# Minibinder design against RBBP6

The target is the E3 ubiquitin-protein ligase RBBP6.

Target sequence: GPLGSEDDPIPDELLCLICKDIMTDAVVIPCCGNSYCDECIRTALLESDEHTCPTCHQNDVSPDALIANKFLRQAVNNFKNETGYTKRLRKQ

Starting minibinder: QEDEDERERERERERERRRRKRRKVEIFMREFRKELSSALKEIAELGSEDEAKDFEDNFREILMKIPEENWEKFFRRMIAIIKLLIALARRKQ

Modelled complex:
């Protein structure tokens, strides 16, 4: 059965395109301005030999240059509080 | 030496580029402040005026670091998120 949040689809604005779920600790990547989960984009950059942005493909993007998106983090918290949404566990 | 003089000129050019970008960011923020501030105030009824200032400062920091060609797109995404939050808040009333 549903985990209490399947009737409230995640708005695209709050979705991380790497993990395909609601963003956790949203950060902005400086090369293009897209937002992702901090862990997701940090992992993607470090796994890439040239530290390549998964969306705009610019190289040499340092994880230290990621910027918190504080408003997006608050928006995610408010969405979870209003809908009861729980992020699904990552697959192993 | 001449190498050190050239490095100082390069640092000065970089400082001027940052100052120009900061001026552009402030102009951009002024043009959209009504939209941003009204919506942030509505959300900040859960918080404080200090939180609204912190969000505005965070937006400035982000604009300073992303390409100017992407500022309008980023701002429109943030406005869409604000409208979503207002709609969610109204569902509870």
């Amino acid at each position: 059965g549903p985990l209490g949040s399947e009737d409230d689809p995640i708005p695209d604005e709050l979705l991380c395109l790497i993990c395909k779920d609601i963003m956790t600790d949203a950060v902005v990547i400086p090369c293009c301005g897209n937002s992702y989960c901090d862990e997701c984009i940090r992992t993607a950059l470090l796994e890439s030999d040239e530290h390549t942005c998964p969306t705009c493909h610019q190289n040499d993007v340092s994880p230290d240059a990621l910027i918190a998106n504080k408003f997006l983090r608050q928006a995610v918290n408010n969405f979870k509080n209003e809908t009861g949404y729980t992020k699904r566990l990552r697959k192993q | 030496q001449e190498d050190e003089d050239e490095r100082e000129r390069e640092r000065e050019r970089e400082r001027e580029r940052r100052r120009r970008k900061r001026r552009k960011v402030e102009i951009f923020m002024r043009e959209f402040r009504k939209e941003l501030s009204s919506a942030l105030k509505e959300i900040a009824e859960l918080g404080s005026e200090d939180e609204a200032k912190d969000f505005e400062d965070n937006f400035r920091e982000i604009l300073m670091k992303i390409p100017e060609e992407n500022w309008e797109k980023f701002f429109r995404r943030m406005i869409a998120i604000i409208k979503l939050l207002i709609a969610l808040a109204r569902r509870k009333q």

Every structure and binding outcome described here comes from computation, not from experiment.

## Round 1: I81H

The swap I81H, in the binder's helix 3, is predicted to impair binding. I81 rests against target E13 and F71. Histidine stays on E13, hydrogen bonds to its backbone and reaches target L72, but leaves F71, as does binder I43. The new bond probably cannot make up for a poorer nonpolar fit. The starting design remains the parent sequence.

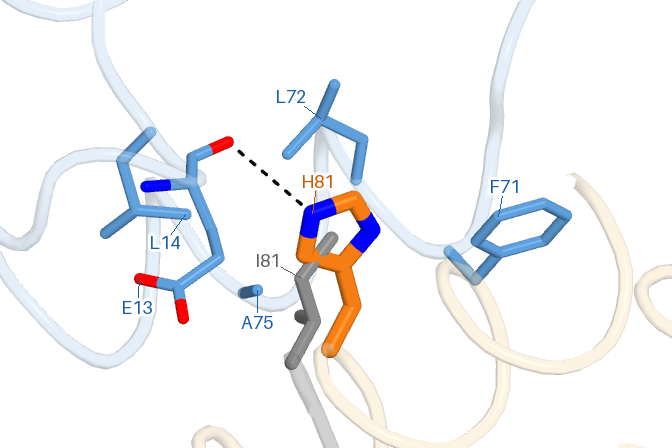
I81H beside target E13, F71 and L72, with the old side chain gray, the new one orange and target residues blue. Dashes in these pictures mark polar contacts in a single prediction; the text goes by what most predictions agree on, which may be fewer bonds.

## Round 2: L88T

Farther along helix 3, L88T leaves predicted affinity about the same. Leucine lies against target F79, whereas the smaller, polar threonine meets target N78 and E82. One set of contacts appears to substitute for the other, and the parent sequence keeps L88.

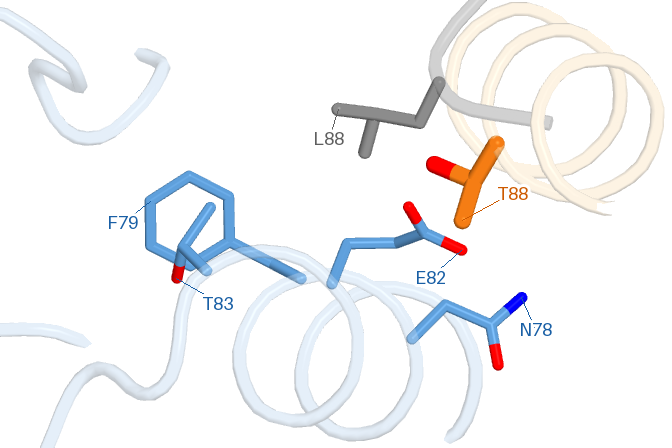
L88T with target N78, F79, E82 and T83.

## Round 3: D54V

Little change in binding is expected from D54V in helix 2. Aspartate forms a salt bridge with target K70, which valine only grazes. The bridge seems to be worth little, as is common for charge pairs open to water. The swap is not kept.

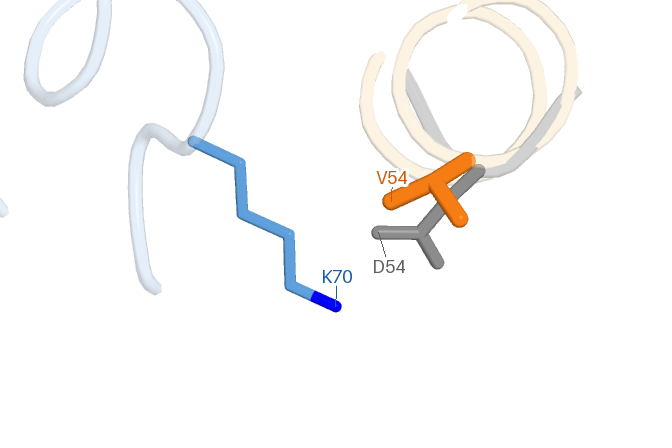
D54V next to target K70.

## Round 4: I81F

Back in helix 3, I81F is expected to reduce affinity. Phenylalanine retains isoleucine's contacts with target E13 and F71 and adds L72, so the contacts alone do not explain the decline. Taken with histidine, it suggests that a rigid ring fits here less well than a branched aliphatic chain. I81 stays.

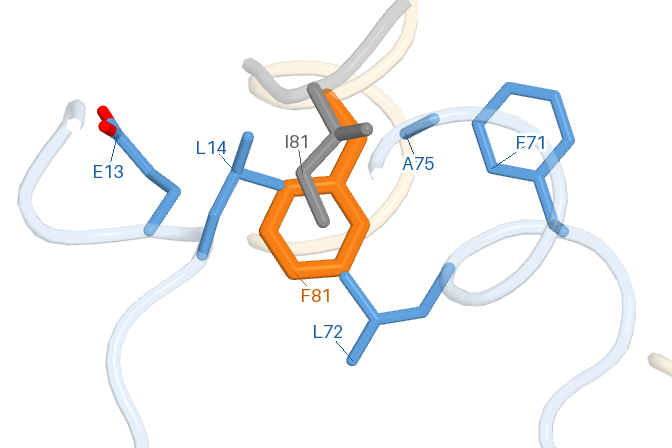
I81F among target E13, L14, F71, L72 and A75.

## Round 5: P67S

P67S, in the loop between helices 2 and 3, is predicted to be roughly neutral. Proline sits against target C31, while serine only brushes P30 and C31. Binder N70 loses its hydrogen bond to the backbone of target C32, but new helix 3 contacts with target L72, Q74 and N78 may compensate. The parent sequence is unchanged.

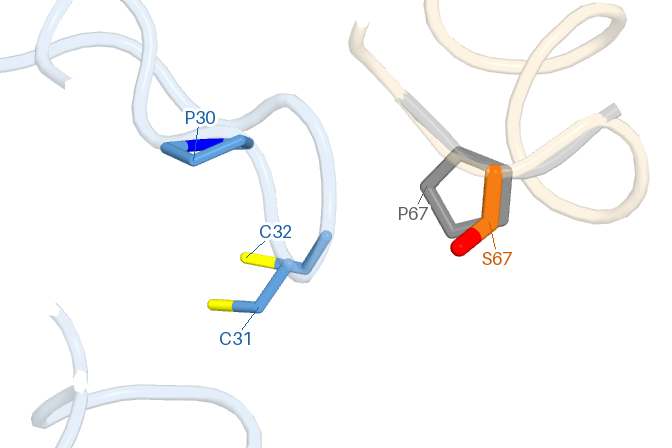
P67S alongside target P30, C31 and C32.

## Round 6: E51L and K65H

Together, the helix 2 swaps E51L and K65H are predicted to improve binding. E51 has no stable partner, but leucine reaches target Q74, which binder L85 now also touches. Histidine keeps lysine's contact with target I67. Added packing around Q74 is a plausible cause, although neither swap is tested alone. Both enter the parent sequence.

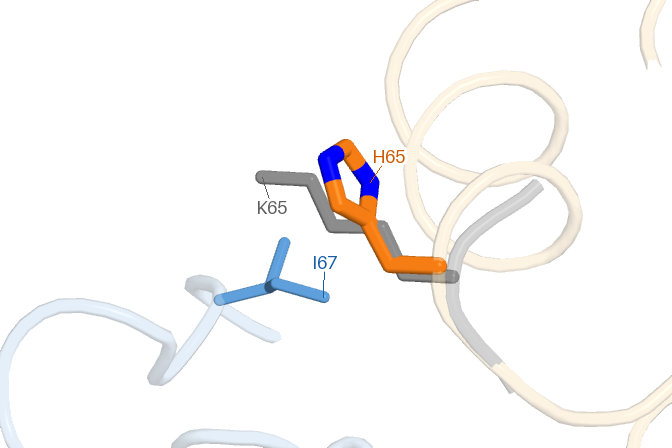
K65H against target I67.

## Round 7: M78F

M78F, in helix 3, is expected to enhance affinity over the new parent sequence. Methionine touches target N69 and F71, and phenylalanine only F71. The packing around that target ring also shifts: binder I62 and F74 gain contact as F59 and I82 lose it. A stiffer, aromatic side chain may organize a better hydrophobic pocket for F71. The swap is carried forward.

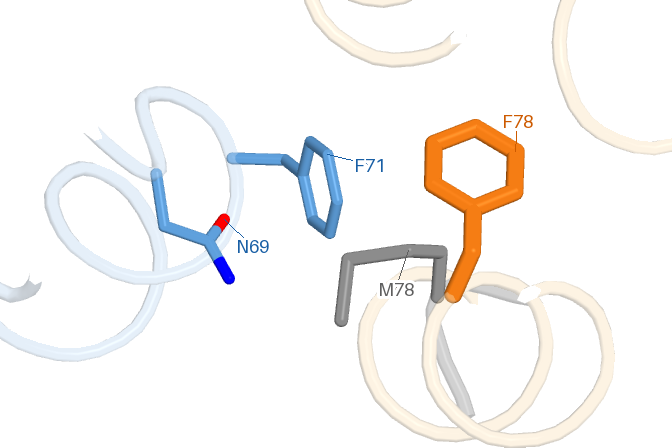
M78F with target N69 and F71.

## Round 8: R77S

Predicted binding holds about steady with R77S in helix 3. Arginine hydrogen bonds to target N34 and the backbone of G33, while serine makes no lasting contact. Those bonds may gain little over the ones the same groups can make with water. The parent sequence retains R77.

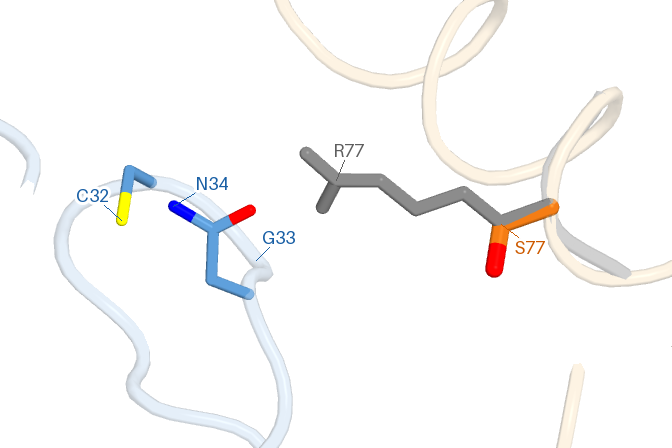
R77S near target C32, G33 and N34.

## Round 9: F78Y

F78Y adds a hydroxyl to the helix 3 ring and is predicted to impair binding. Tyrosine still meets target F71, but binder N58 and I62 no longer do, and the salt bridge from binder K92 to target E82 disappears. The hydroxyl finds no hydrogen bond on the target and may crowd a nonpolar pocket. F78 stays.

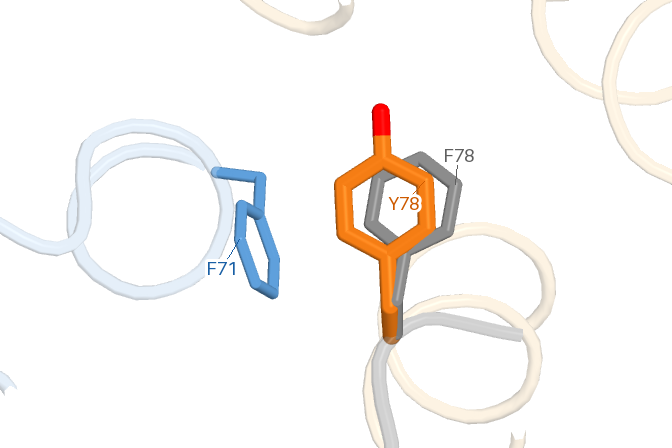
F78Y beside target F71.

## Round 10: R77Q and L88Q

Pairing R77Q with L88Q in helix 3 has no clear effect on expected affinity. Q77 gives up arginine's hydrogen bonds and merely skims target G33. Where L88 lies across target N78, F79 and E82, glutamine hydrogen bonds to N78 and the backbone of A75. As with threonine, position 88 seems to accept a polar side chain. Neither swap is kept.

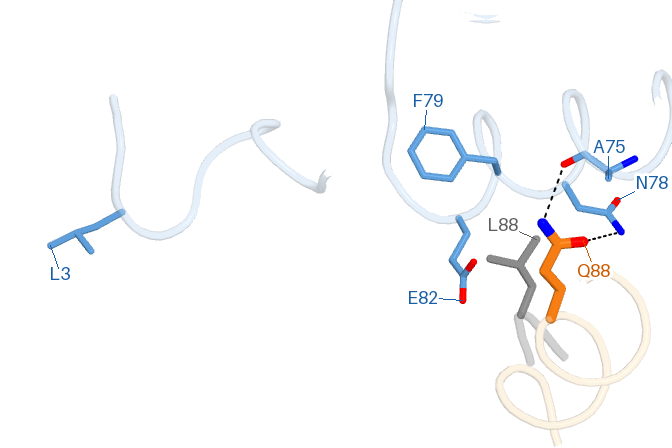
L88Q with target A75, N78, F79 and E82.

## Round 11: N70V and R91A

N70V and R91A, at opposite ends of helix 3, are predicted to leave binding much as it is. Valine loses asparagine's hydrogen bond to the backbone of target C32, and alanine loses arginine's contact with target L3. Both interactions look dispensable, but the parent sequence stands.

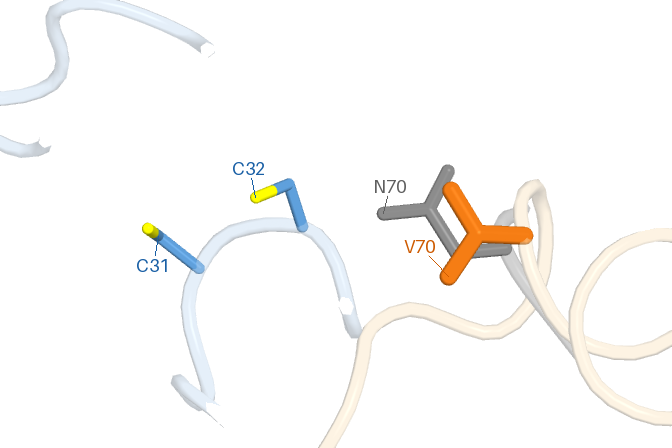
N70V next to target C31 and C32.

## Round 12: F74M and K92N

Affinity is expected to stay similar with F74M and K92N, both in helix 3. Methionine keeps phenylalanine's contact with target V28 and trades F71 for G33. Asparagine replaces lysine's salt bridge to target E82 with a hydrogen bond. Each may preserve enough of the old role, and neither is adopted.

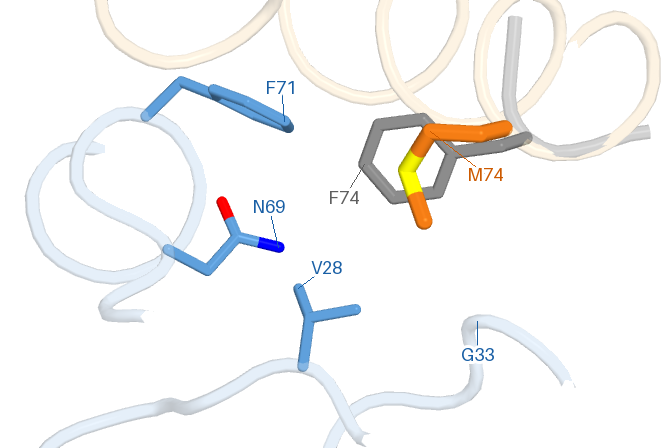
F74M among target V28, G33, N69 and F71.

## Round 13: E61Y and I62F

In helix 2, E61Y with I62F is predicted to impair binding severely. Tyrosine touches target I67, as glutamate does. Phenylalanine keeps isoleucine's contact with target V28 but leaves F71 for I67 and N69, and binder N58 loses its hydrogen bonds to the backbone of target A68 and K70. The extra bulk may push helix 2 out of place, though neither swap can be blamed alone. Both are dropped.

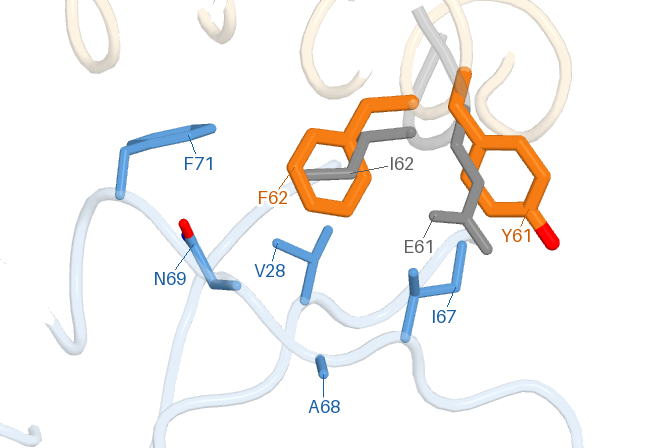
I62F and E61Y with target V28, I67, A68, N69 and F71.

## Round 14: K92A

K92A, near the end of helix 3, makes little difference to predicted affinity. Alanine cannot form lysine's salt bridge with target E82 and hardly reaches that residue. This agrees with round 12 in suggesting that the charge pair is optional. K92 remains in the parent sequence.

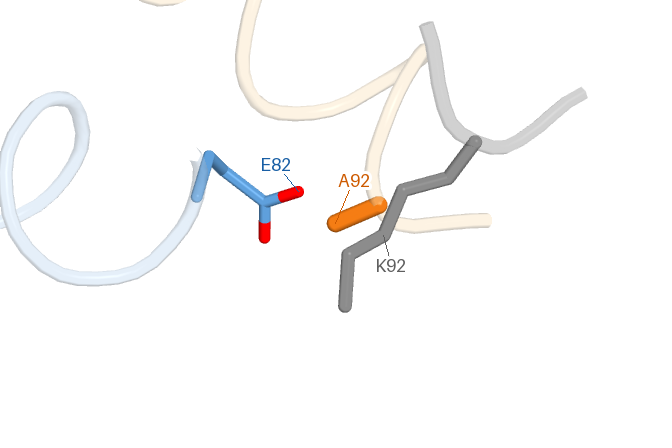
K92A opposite target E82.

## Round 15: N70S and L84G

The helix 3 swaps N70S and L84G are expected to be about neutral for binding. Serine preserves asparagine's hydrogen bond to the backbone of target C32, while glycine gives up leucine's packing against target P11 and L14. The contacts do not show why that loss is tolerated, particularly as glycine tends to destabilize helices. The pair is not carried forward.

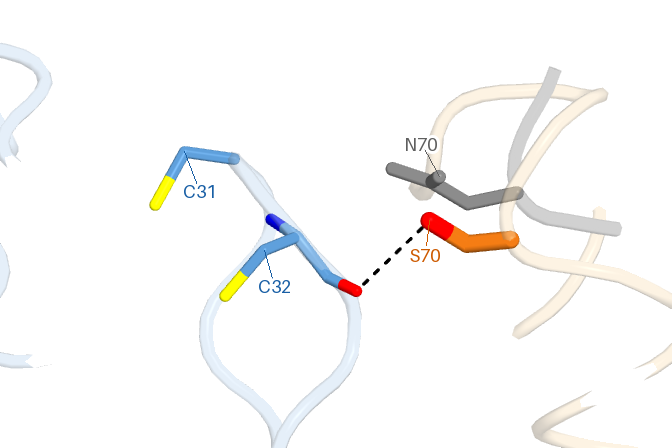
N70S beside target C31 and C32.

## Round 16: I66R and I81F

Combining I66R in the loop with I81F in helix 3 is expected to reduce affinity sharply. I66 nestles against target P30 and G33, whereas arginine only grazes P30. F81 keeps target E13 and L72 but loses F71, as do binder N58 and I62. Since I81F is already unfavorable in round 4, on an earlier parent sequence, the share due to arginine is uncertain. Neither swap is kept.

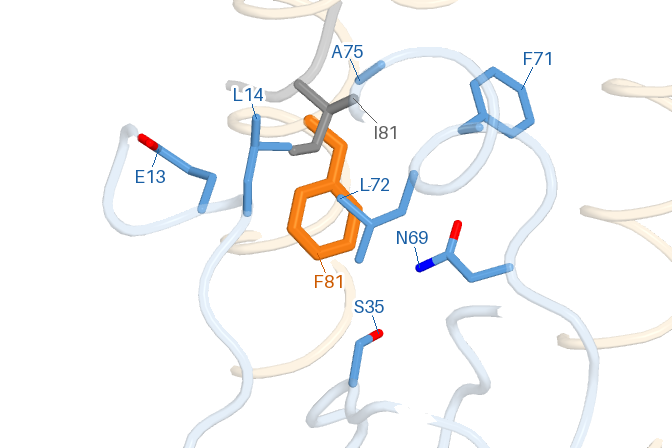
I81F with target E13, L14, F71 and L72.

## The design with E51L, K65H and M78F

The best design overall carries these three swaps. Together they are predicted to improve binding greatly over the start, and the interface is modelled with confidence.

Final sequence: QEDEDERERERERERERRRRKRRKVEIFMREFRKELSSALKEIAELGSEDLAKDFEDNFREILMHIPEENWEKFFRRFIAIIKLLIALARRKQ

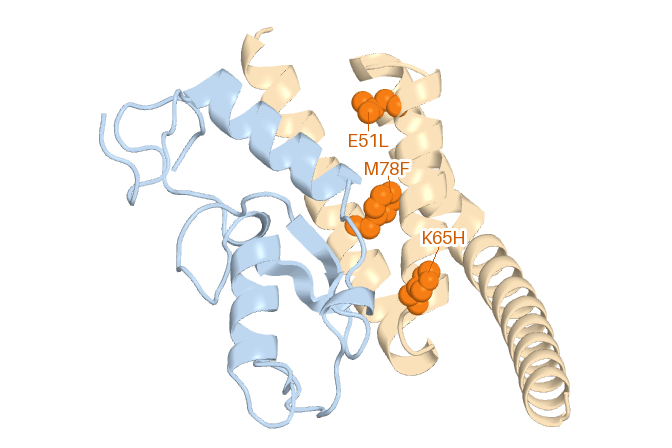
The whole complex, with the target pale blue, the binder pale orange and the E51L, K65H and M78F side chains as orange spheres.

## What RBBP6 wants from a binder

The predictions favor a closely fitted hydrophobic pocket around target F71, formed by binder F55, I62, F74, F78 and I81. Position 78 does better with phenylalanine than with methionine or tyrosine, and position 81 with isoleucine than with either ring tried.

On helix 2, the favored arrangement has binder N58 hydrogen bonded to the backbone of target A68 and K70. Binder L51 and H65 are favored as a pair, although L51 has no steady target contact in the final model. In the loop, nonpolar I66 covers target P30 and G33 and is the safer choice.

Binder positions 54, 67, 70, 77, 84, 88, 91 and 92 accept the swaps tried with little predicted change, as does 74 with methionine, so the outlying salt bridges and hydrogen bonds appear negotiable. The predictions argue against a hydroxyl on the ring at 78, rings at 81, paired aromatics at 61 and 62, and arginine at 66 combined with phenylalanine at 81.